Q: How does a helical binder grip a site where greasy side chains on strands lie among polar, charged loops?

A: It has to cover the nonpolar surface without stranding polar groups. The target here is a fungal cellulose binding domain-containing protein from Archangium, and the binder is an 82-residue minibinder. All structures and binding effects are computed, not measured.

Q: These are the starting sequences.

Target: MRHILTMGTFGRVSTRLAGEPQDVPFITCFSSGPWVRQHSGRVLSVPGASTSDGVKLTQFSNWGVDNERWLLESTGDGYFTVRARHSGKCMDVGGASTAAGANVIQYTCNGSNNQRFRLVPSNNGHFALQAKHSNQCLGIAGASMDDGGFLVQSPCAWTTNESFRFAP

Binder: MTKEEQYEEAKEYFNKLMELLEEMEEDEEDEELDEDFMVYGMALLALMSPDNYERLIKEFENGKEKFEKIVDRLDYLLEKQE

Backbone model:
């Protein structure tokens, strides 16, 4: 294949090159609005719009701001990197830990498997996020209903605490 | 996932998306169907290495046209959310 179709449009897919006779590998980038937590109704957030490495992700009230919006870029193997829109930094399972309860943070993108996640559809407009390095799912610690609850990894149980939907 | 698992999952998602397109044509606008379509569509595209894409469009009758319908609908739905 001689052509690479690439188009990152926020909230859009572009998979075409003008005039070419054969399809090319898809490099897909999706801009997403807030991700609503099924259990709590809050959205995934980077607290305080911090741009620092190591900041723990939380659920928070939806303010429609860039630290509650995400960019997904396919890695071509069923996974995405997930970047916070305000900082351009990646969702990262801290320290590449395989422990249940490990915090999910923002961190400089480095291509590691602990920064790669797949969407697991659930047939009700929701999805789970599953980390490539550990095969674990992401949920809110203790299933907290409150602003500030931390996003952590844990063995997939496919509960509403592990469930997200896209919102405008 | 192994490469075989990736392709089998891609086939599953492709079939589901074709079912959803039919449901969308028969029903009035249904937000849950749109949301399911977006999730399955993004999941399918994440699995589309060049090899998987070529296998997929050859395995299904009119596979390329069907795939293009899926991508066009996904693009429409994602733009509509903006």
């Amino acid at each position: 294949m001689r052509h690479i179709l690439t188009m990152g449009t926020f909230g859009r897919v572009s998979t075409r090159l003008a005039g070419e006779p054969q399809d090319v590998p898809f490099i897909t980038c999706f801009s997403s609005g807030p991700w609503v937590r099924q259990h709590s109704g809050r959205v995934l957030s980077v607290p305080g719009a911090s741009t620092s490495d190591g900041v723990k992700l939380t659920q928070f009230s939806n303010w429609g701001v860039d630290n509650e919006r995400w960019l997904l870029e396919s890695t071509g193997d069923g996974y995405f990197t997930v970047r916070a829109r305000h900082s351009g930094k990646c969702m990262d399972v801290g320290g590449a830990s395989t422990a249940a309860g490990a915090n999910v943070i923002q961190y400089t993108c480095n291509g590691s498997n602990n920064q790669r996640f797949r969407l697991v559809p659930s047939n009700n407009g929701h999805f789970a996020l599953q980390a490539k390095h550990s095969n674990q799912c992401l949920g809110i610690a203790g299933a907290s209903m409150d602003d500030g609850g931390f996003l952590v990894q844990s063995p997939c149980a496919w509960t509403t605490n592990e469930s997200f939907r896209f919102a405008p | 996932m192994t490469k075989e698992e990736q392709y089998e999952e891609a086939k599953e998602y492709f079939n589901k998306l074709m079912e959803l397109l039919e449901e969308m044509e028969e029903d009035e606008e249904d937000e849950e169907l749109d949301e399911d379509f977006m999730v399955y569509g993004m999941a399918l595209l994440a699995l589309m290495s060049p090899d998987n894409y070529e296998r997929l469009i050859k395995e299904f009758e009119n596979g390329k046209e069907k795939f293009e319908k899926i991508v066009d609908r996904l693009d429409y739905l994602l733009e509509k959310q903006e």

Changed residues belong to the binder, and the partners they touch belong to the target. What does E35Q+A46S+E82Q do?

A: E35 rests on G125, A46 touches G78 and F80 and makes backbone hydrogen bonds to D77 and G78, and E82 grazes F10. Computed binding goes up, making this design the incumbent on which further changes are built. Q35 adds contact with R165 and F166, bonding to the latter's backbone, while S46 keeps alanine's contacts and Q82 stays peripheral. The wider reach of Q35 may help, but it is not tested alone.

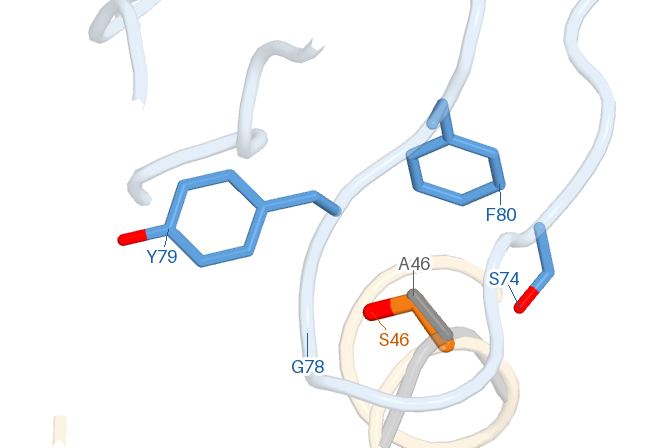
A46S beside the target's G78 and F80, with the old side chain gray, the new one orange and target residues blue. Each close-up shows one of several predicted models, with close polar atoms joined by dashes; the discussion ignores those that don't recur across predictions.

Q: What about Y40P+L47A+L74F?

A: Y40 covers P121 and hydrogen-bonds to N123, L47 meets G78, and L74 brushes F30. Predicted binding is sharply reduced. The binder shifts, P40 and A47 scarcely reach their partners, and F74 meets I27. Proline lacks a backbone NH and probably disrupts helix 2.

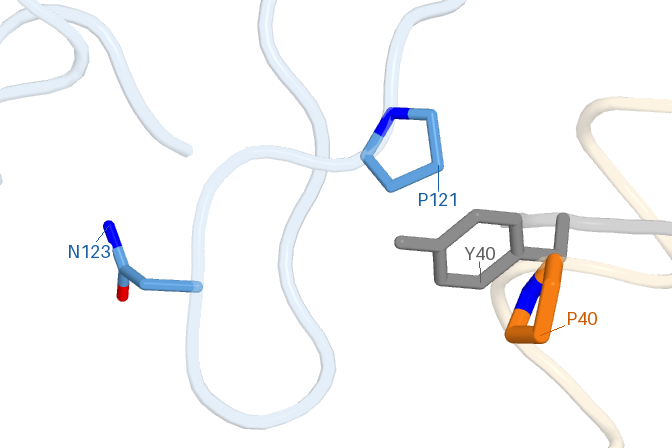
Y40P beside the target's P121 and N123.

Q: And E9A+S46G+L78E?

A: E9 forms a salt bridge with R118, S46 sits against G78 and F80, and L78 touches F10, G11, R12 and F30. Computed binding goes down. A9 loses the bridge, G46 keeps only its bond to G78, and E78 bonds to the S31 backbone. Glycine may loosen the helix, and a carboxylate likely suits F10 and F30 poorly.

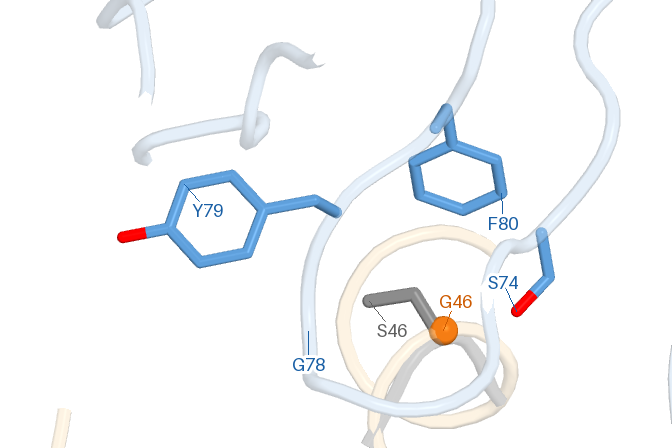
S46G near the target's G78 and F80.

Q: How does D36H+Y40E+E54Q fare?

A: D36 bonds to the backbone of N124 and G125, Y40 spans P121 and N123, and E54 has no steady partner. Predicted binding is reduced. H36 bonds to the N123 backbone instead, E40 retains only P121, and Q54 grazes Q22. A charge may be a poor cover for the nonpolar proline ring.

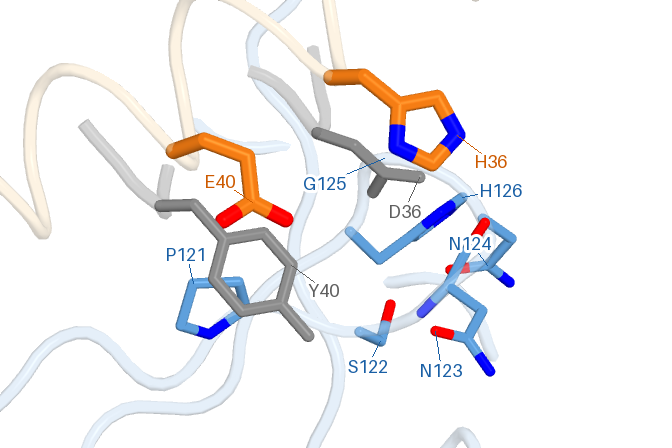
D36H+Y40E along the target's P121 to H126.

Q: What happens with Y40M+D75R+Q81N?

A: Y40 again starts on P121 and N123, D75 pairs with R12, and Q81 touches F10. Predicted binding is essentially unchanged. M40 keeps P121, R75 meets I27, and N81 skims F166, A167 and P168. Both the tyrosine's hydrogen bond and the R12 salt bridge appear dispensable.

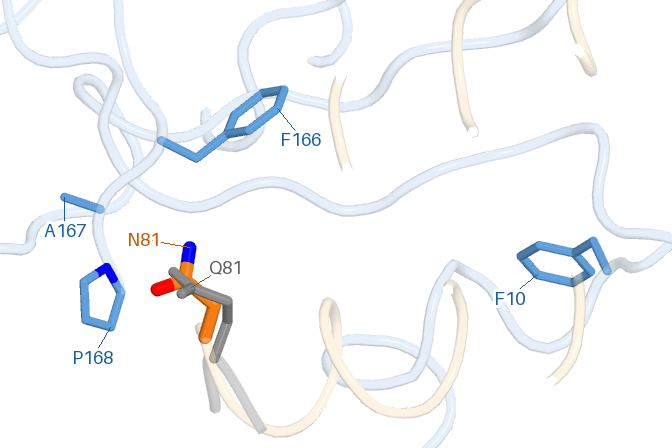
Q81N with the target's F10, F166, A167 and P168.

Q: And M42I+L78F+Q81N?

A: M42 nestles among F30, L119 and F166, L78 touches F30 and F10 through R12, and Q81 meets F10. Computed binding goes down. In a shifted pose, I42 keeps only F30, F78 grazes S31, and N81 skims A167 and P168. Branched isoleucine may fit this hollow less well than flexible methionine, though position 78 also loses contacts.

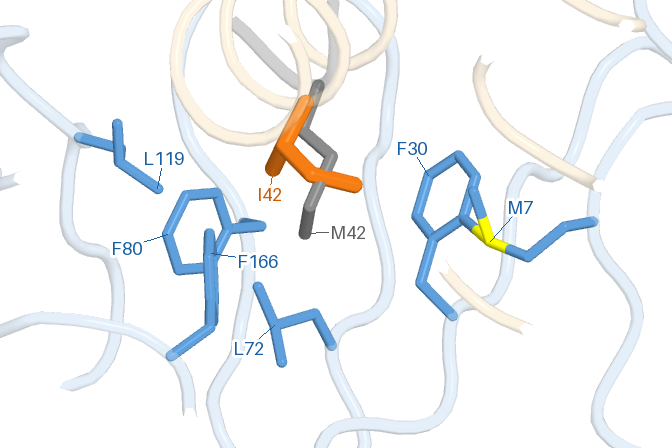
M42I among the target's F30, L119 and F166.

Q: What comes of Q35N+Y53F+L78M?

A: Q35 reaches G125, R165 and F166, Y53 lies on P25 and F26, and L78 covers F30 and F10 through R12. Predicted binding holds about level. N35 keeps only G125, F53 only F26, and M78 only F30. The contacts shed, including the bond to F166, seem to matter little.

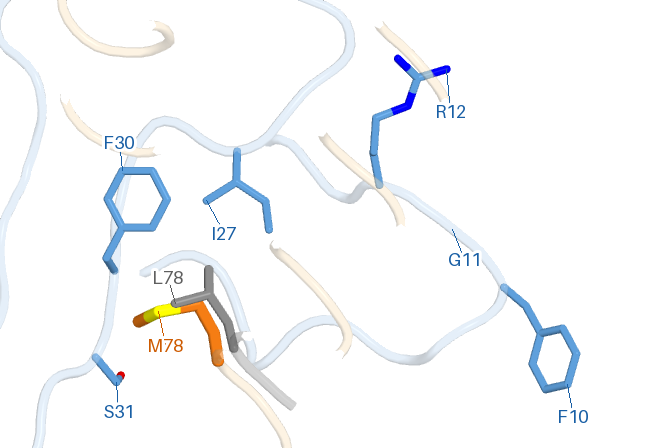
L78M near the target's F10, R12 and F30.

Q: How about M42F+L47N+F67Y?

A: M42 sits among F30, L119 and F166, L47 against G78, and F67 against F26. Computed binding goes down steeply. F42 trades L119 for F80, N47 only brushes D77 and G78, and Y67 just reaches P25. A rigid ring at 42 may fit badly, and the two more polar replacements give up nonpolar contact.

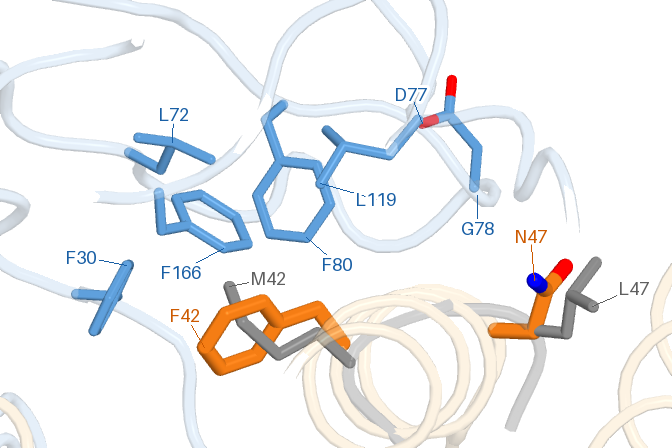
M42F+L47N with the target's F30, G78, F80, L119 and F166.

Q: And S46V+S49D+L74I?

A: S46 bonds through its backbone to D77 and G78, while S49 grazes G76 and L74 grazes F30. Predicted binding is greatly reduced. The binder moves, V46 touches F80 but loses both bonds, and D49 and I74 have no steady partners. Valine may be too bulky for so close an approach, and the target's D77 could repel the new aspartate.

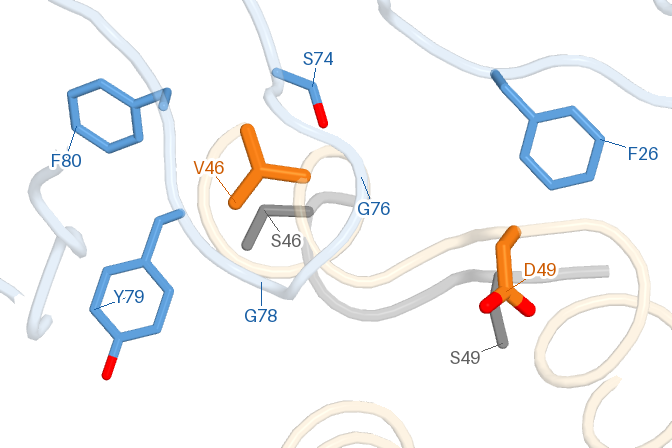
S46V+S49D near the target's G76, G78 and F80.

Q: What does M38E+L45F+Y53E do?

A: M38 touches F166, L45 lies on F26 and F30, and Y53 on P25 and F26. Computed binding goes down. The pose shifts, with E38 losing contact, F45 turning to M7, and E53 keeping only F26. These aromatic surfaces probably make poor neighbors for carboxylates.

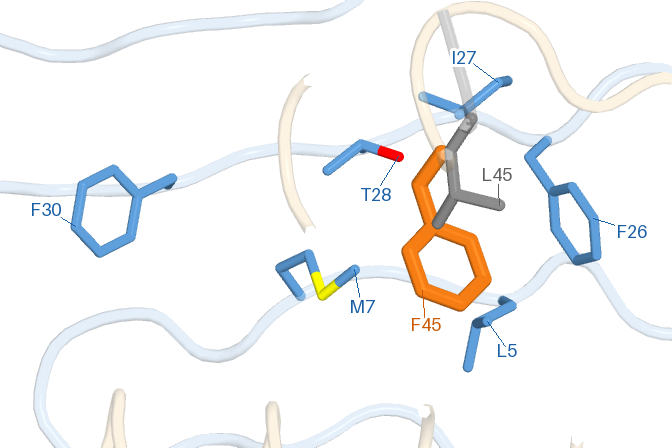
L45F with the target's M7, F26 and F30.

Q: And E9V+Q35M+F67M?

A: E9 pairs with R118, Q35 meets G125, R165 and F166, and F67 touches F26. Predicted binding is about the same. V9 merely brushes R118, M35 keeps F166, and M67 moves to P25. This salt bridge also looks optional, perhaps because water competes for it.

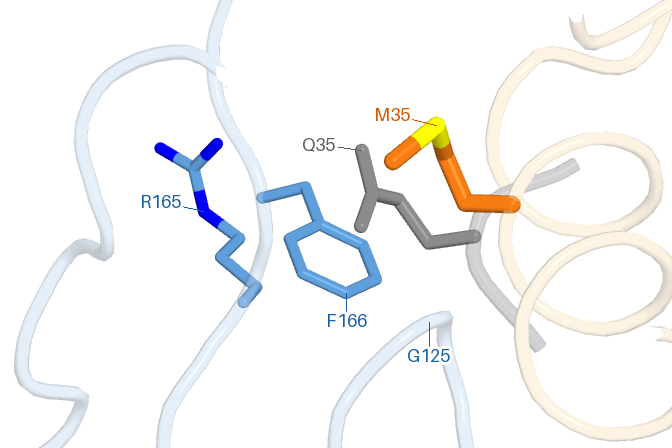
Q35M near the target's G125, R165 and F166.

Q: What follows from Q35R+Y40K+F67Y?

A: Q35 lies by G125, R165 and F166, Y40 by P121 and N123, and F67 by F26. Predicted binding is reduced. K40 touches P121 and bonds to the S122 backbone, and Y67 bonds to the P25 backbone. However, R35 brings a positive charge close to R165, and that repulsion may contribute, as may the binder's D36 losing its hydrogen bonds.

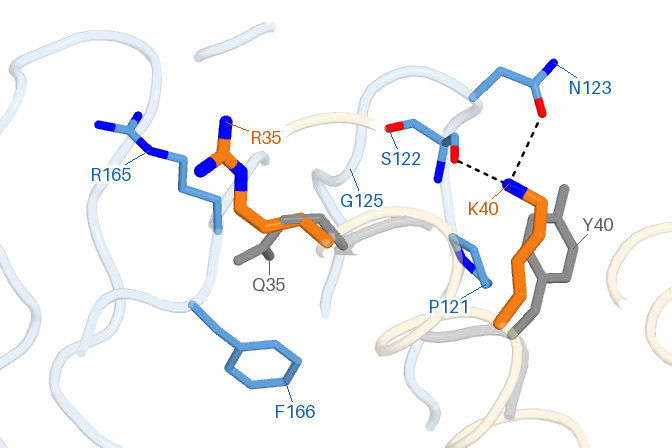
Q35R+Y40K with the target's P121, S122 and R165.

Q: How does M38F+E54N+F67L compare?

A: M38 touches F166, E54 has no steady partner, and F67 touches F26. Predicted binding is effectively unchanged. The binder resettles with F38 on F30, N54 on L17 and L67 on P25. Positions 38 and 67 seem to accept different hydrophobic shapes.

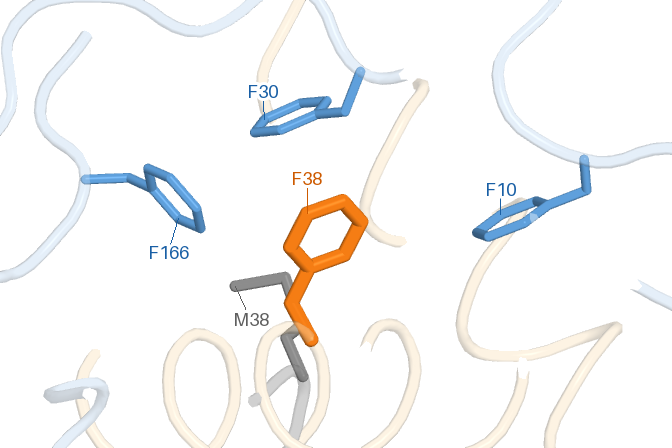
M38F with the target's F10, F30 and F166.

Q: And Q6H+Y40S+M42I?

A: Q6 touches D77, Y40 spans P121 and N123, and M42 meets F30, L119 and F166. Computed binding goes down by a wide margin. H6 keeps D77, but S40 loses contact and I42 exchanges L119 for F80. Serine is probably too short to cover P121, and all three designs replacing M42 lose both L119 contact and predicted binding.

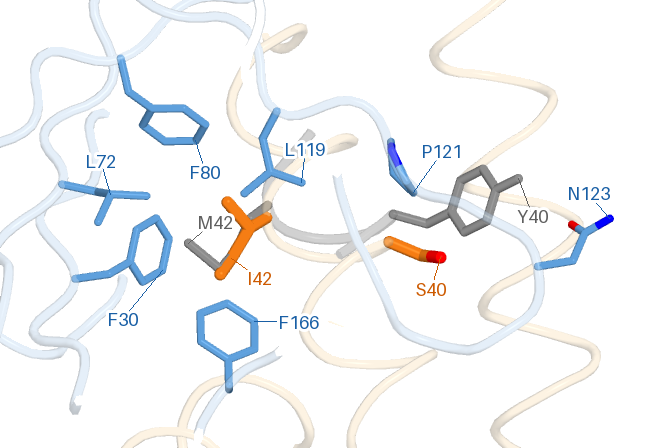
M42I+Y40S with the target's F80, L119, P121 and N123.

Q: What about L45A+D75A+E79D?

A: L45 lies on F26 and F30, D75 pairs with R12, and E79 grazes M7. Predicted binding stays much the same. A45 only brushes I27, F30 and S74, A75 touches R12, and D79 remains marginal. The binder's L74 gains contact with I27, which may compensate for the smaller side chain at 45.

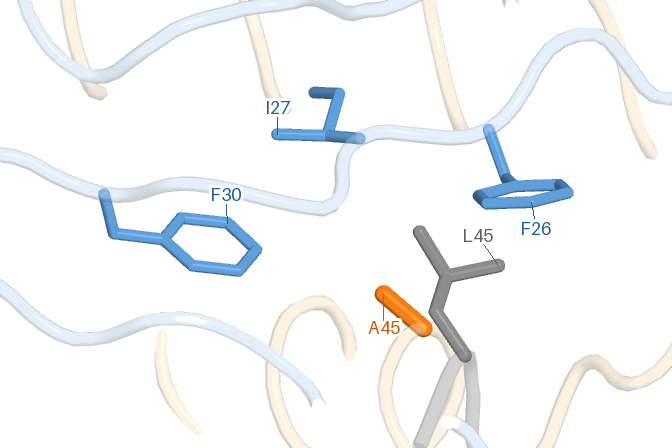
L45A beside the target's F26, I27 and F30.

Q: And D36M+V71N+Q81L?

A: D36 bonds to the backbone of N124 and G125, V71 grazes F26, and Q81 touches F10. Predicted binding is improved, so this becomes the incumbent. In a shifted pose, M36 lies on N123 and G125, N71 touches F26 and bonds to the I27 backbone, and L81 covers F166, A167 and P168. The binder's M42 also gains L72 and F80. Added nonpolar cover and the new hydrogen bond plausibly help, though their shares cannot be separated.

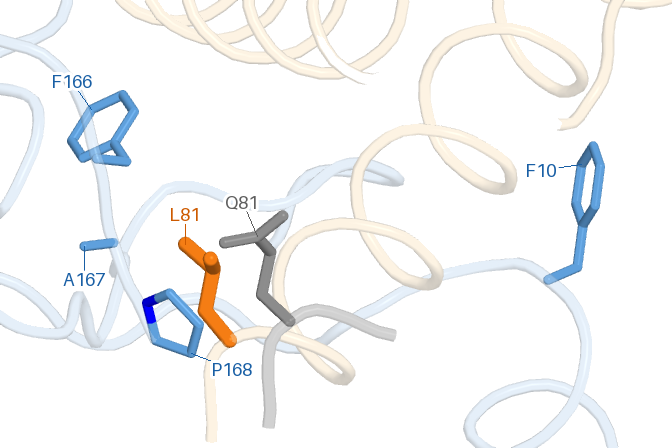
Q81L with the target's F10, F166, A167 and P168.

Q: Which design is best overall?

A: That one, which carries E35Q+D36M+A46S+V71N+Q81L+E82Q. Its predicted binding is improved over the start, and its interface is modelled with confidence.

Final binder: MTKEEQYEEAKEYFNKLMELLEEMEEDEEDEELDQMFMVYGMALLSLMSPDNYERLIKEFENGKEKFEKINDRLDYLLEKLQ

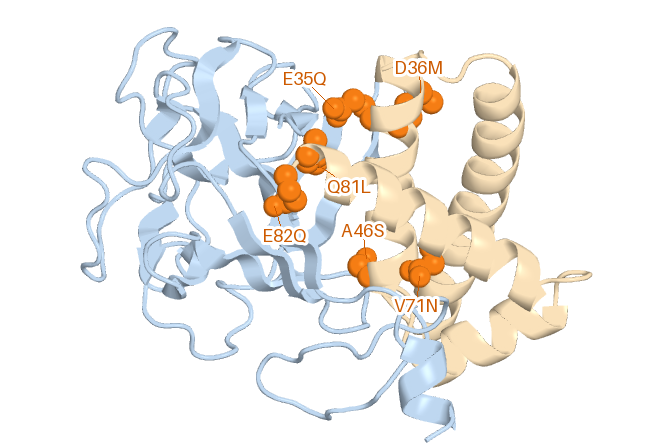
The final complex, with the target pale blue, the binder pale orange and side chains that differ from the start as orange spheres.

Q: What does this target want from a binder?

A: The predictions favor an unbroken helix 2, with the binder's V39 and flexible M42 against the target's hydrophobic patch around F30, L119 and F166. Position 40 suits a large, uncharged side chain over P121, such as tyrosine or methionine. Position 46 suits alanine or serine, letting its backbone bond to D77 and G78, with leucine alongside at 47. Around this core, they favor neutral 35, hydrophobic 38, 67 and 78, and M36, N71 and L81 as a set. The salt bridges appear negotiable.

Since changes always come in groups, the warnings are inferences: avoid proline at 40, isoleucine or phenylalanine at 42, glycine or valine at 46, carboxylates against the aromatic patch, and positive charge beside the target's R165.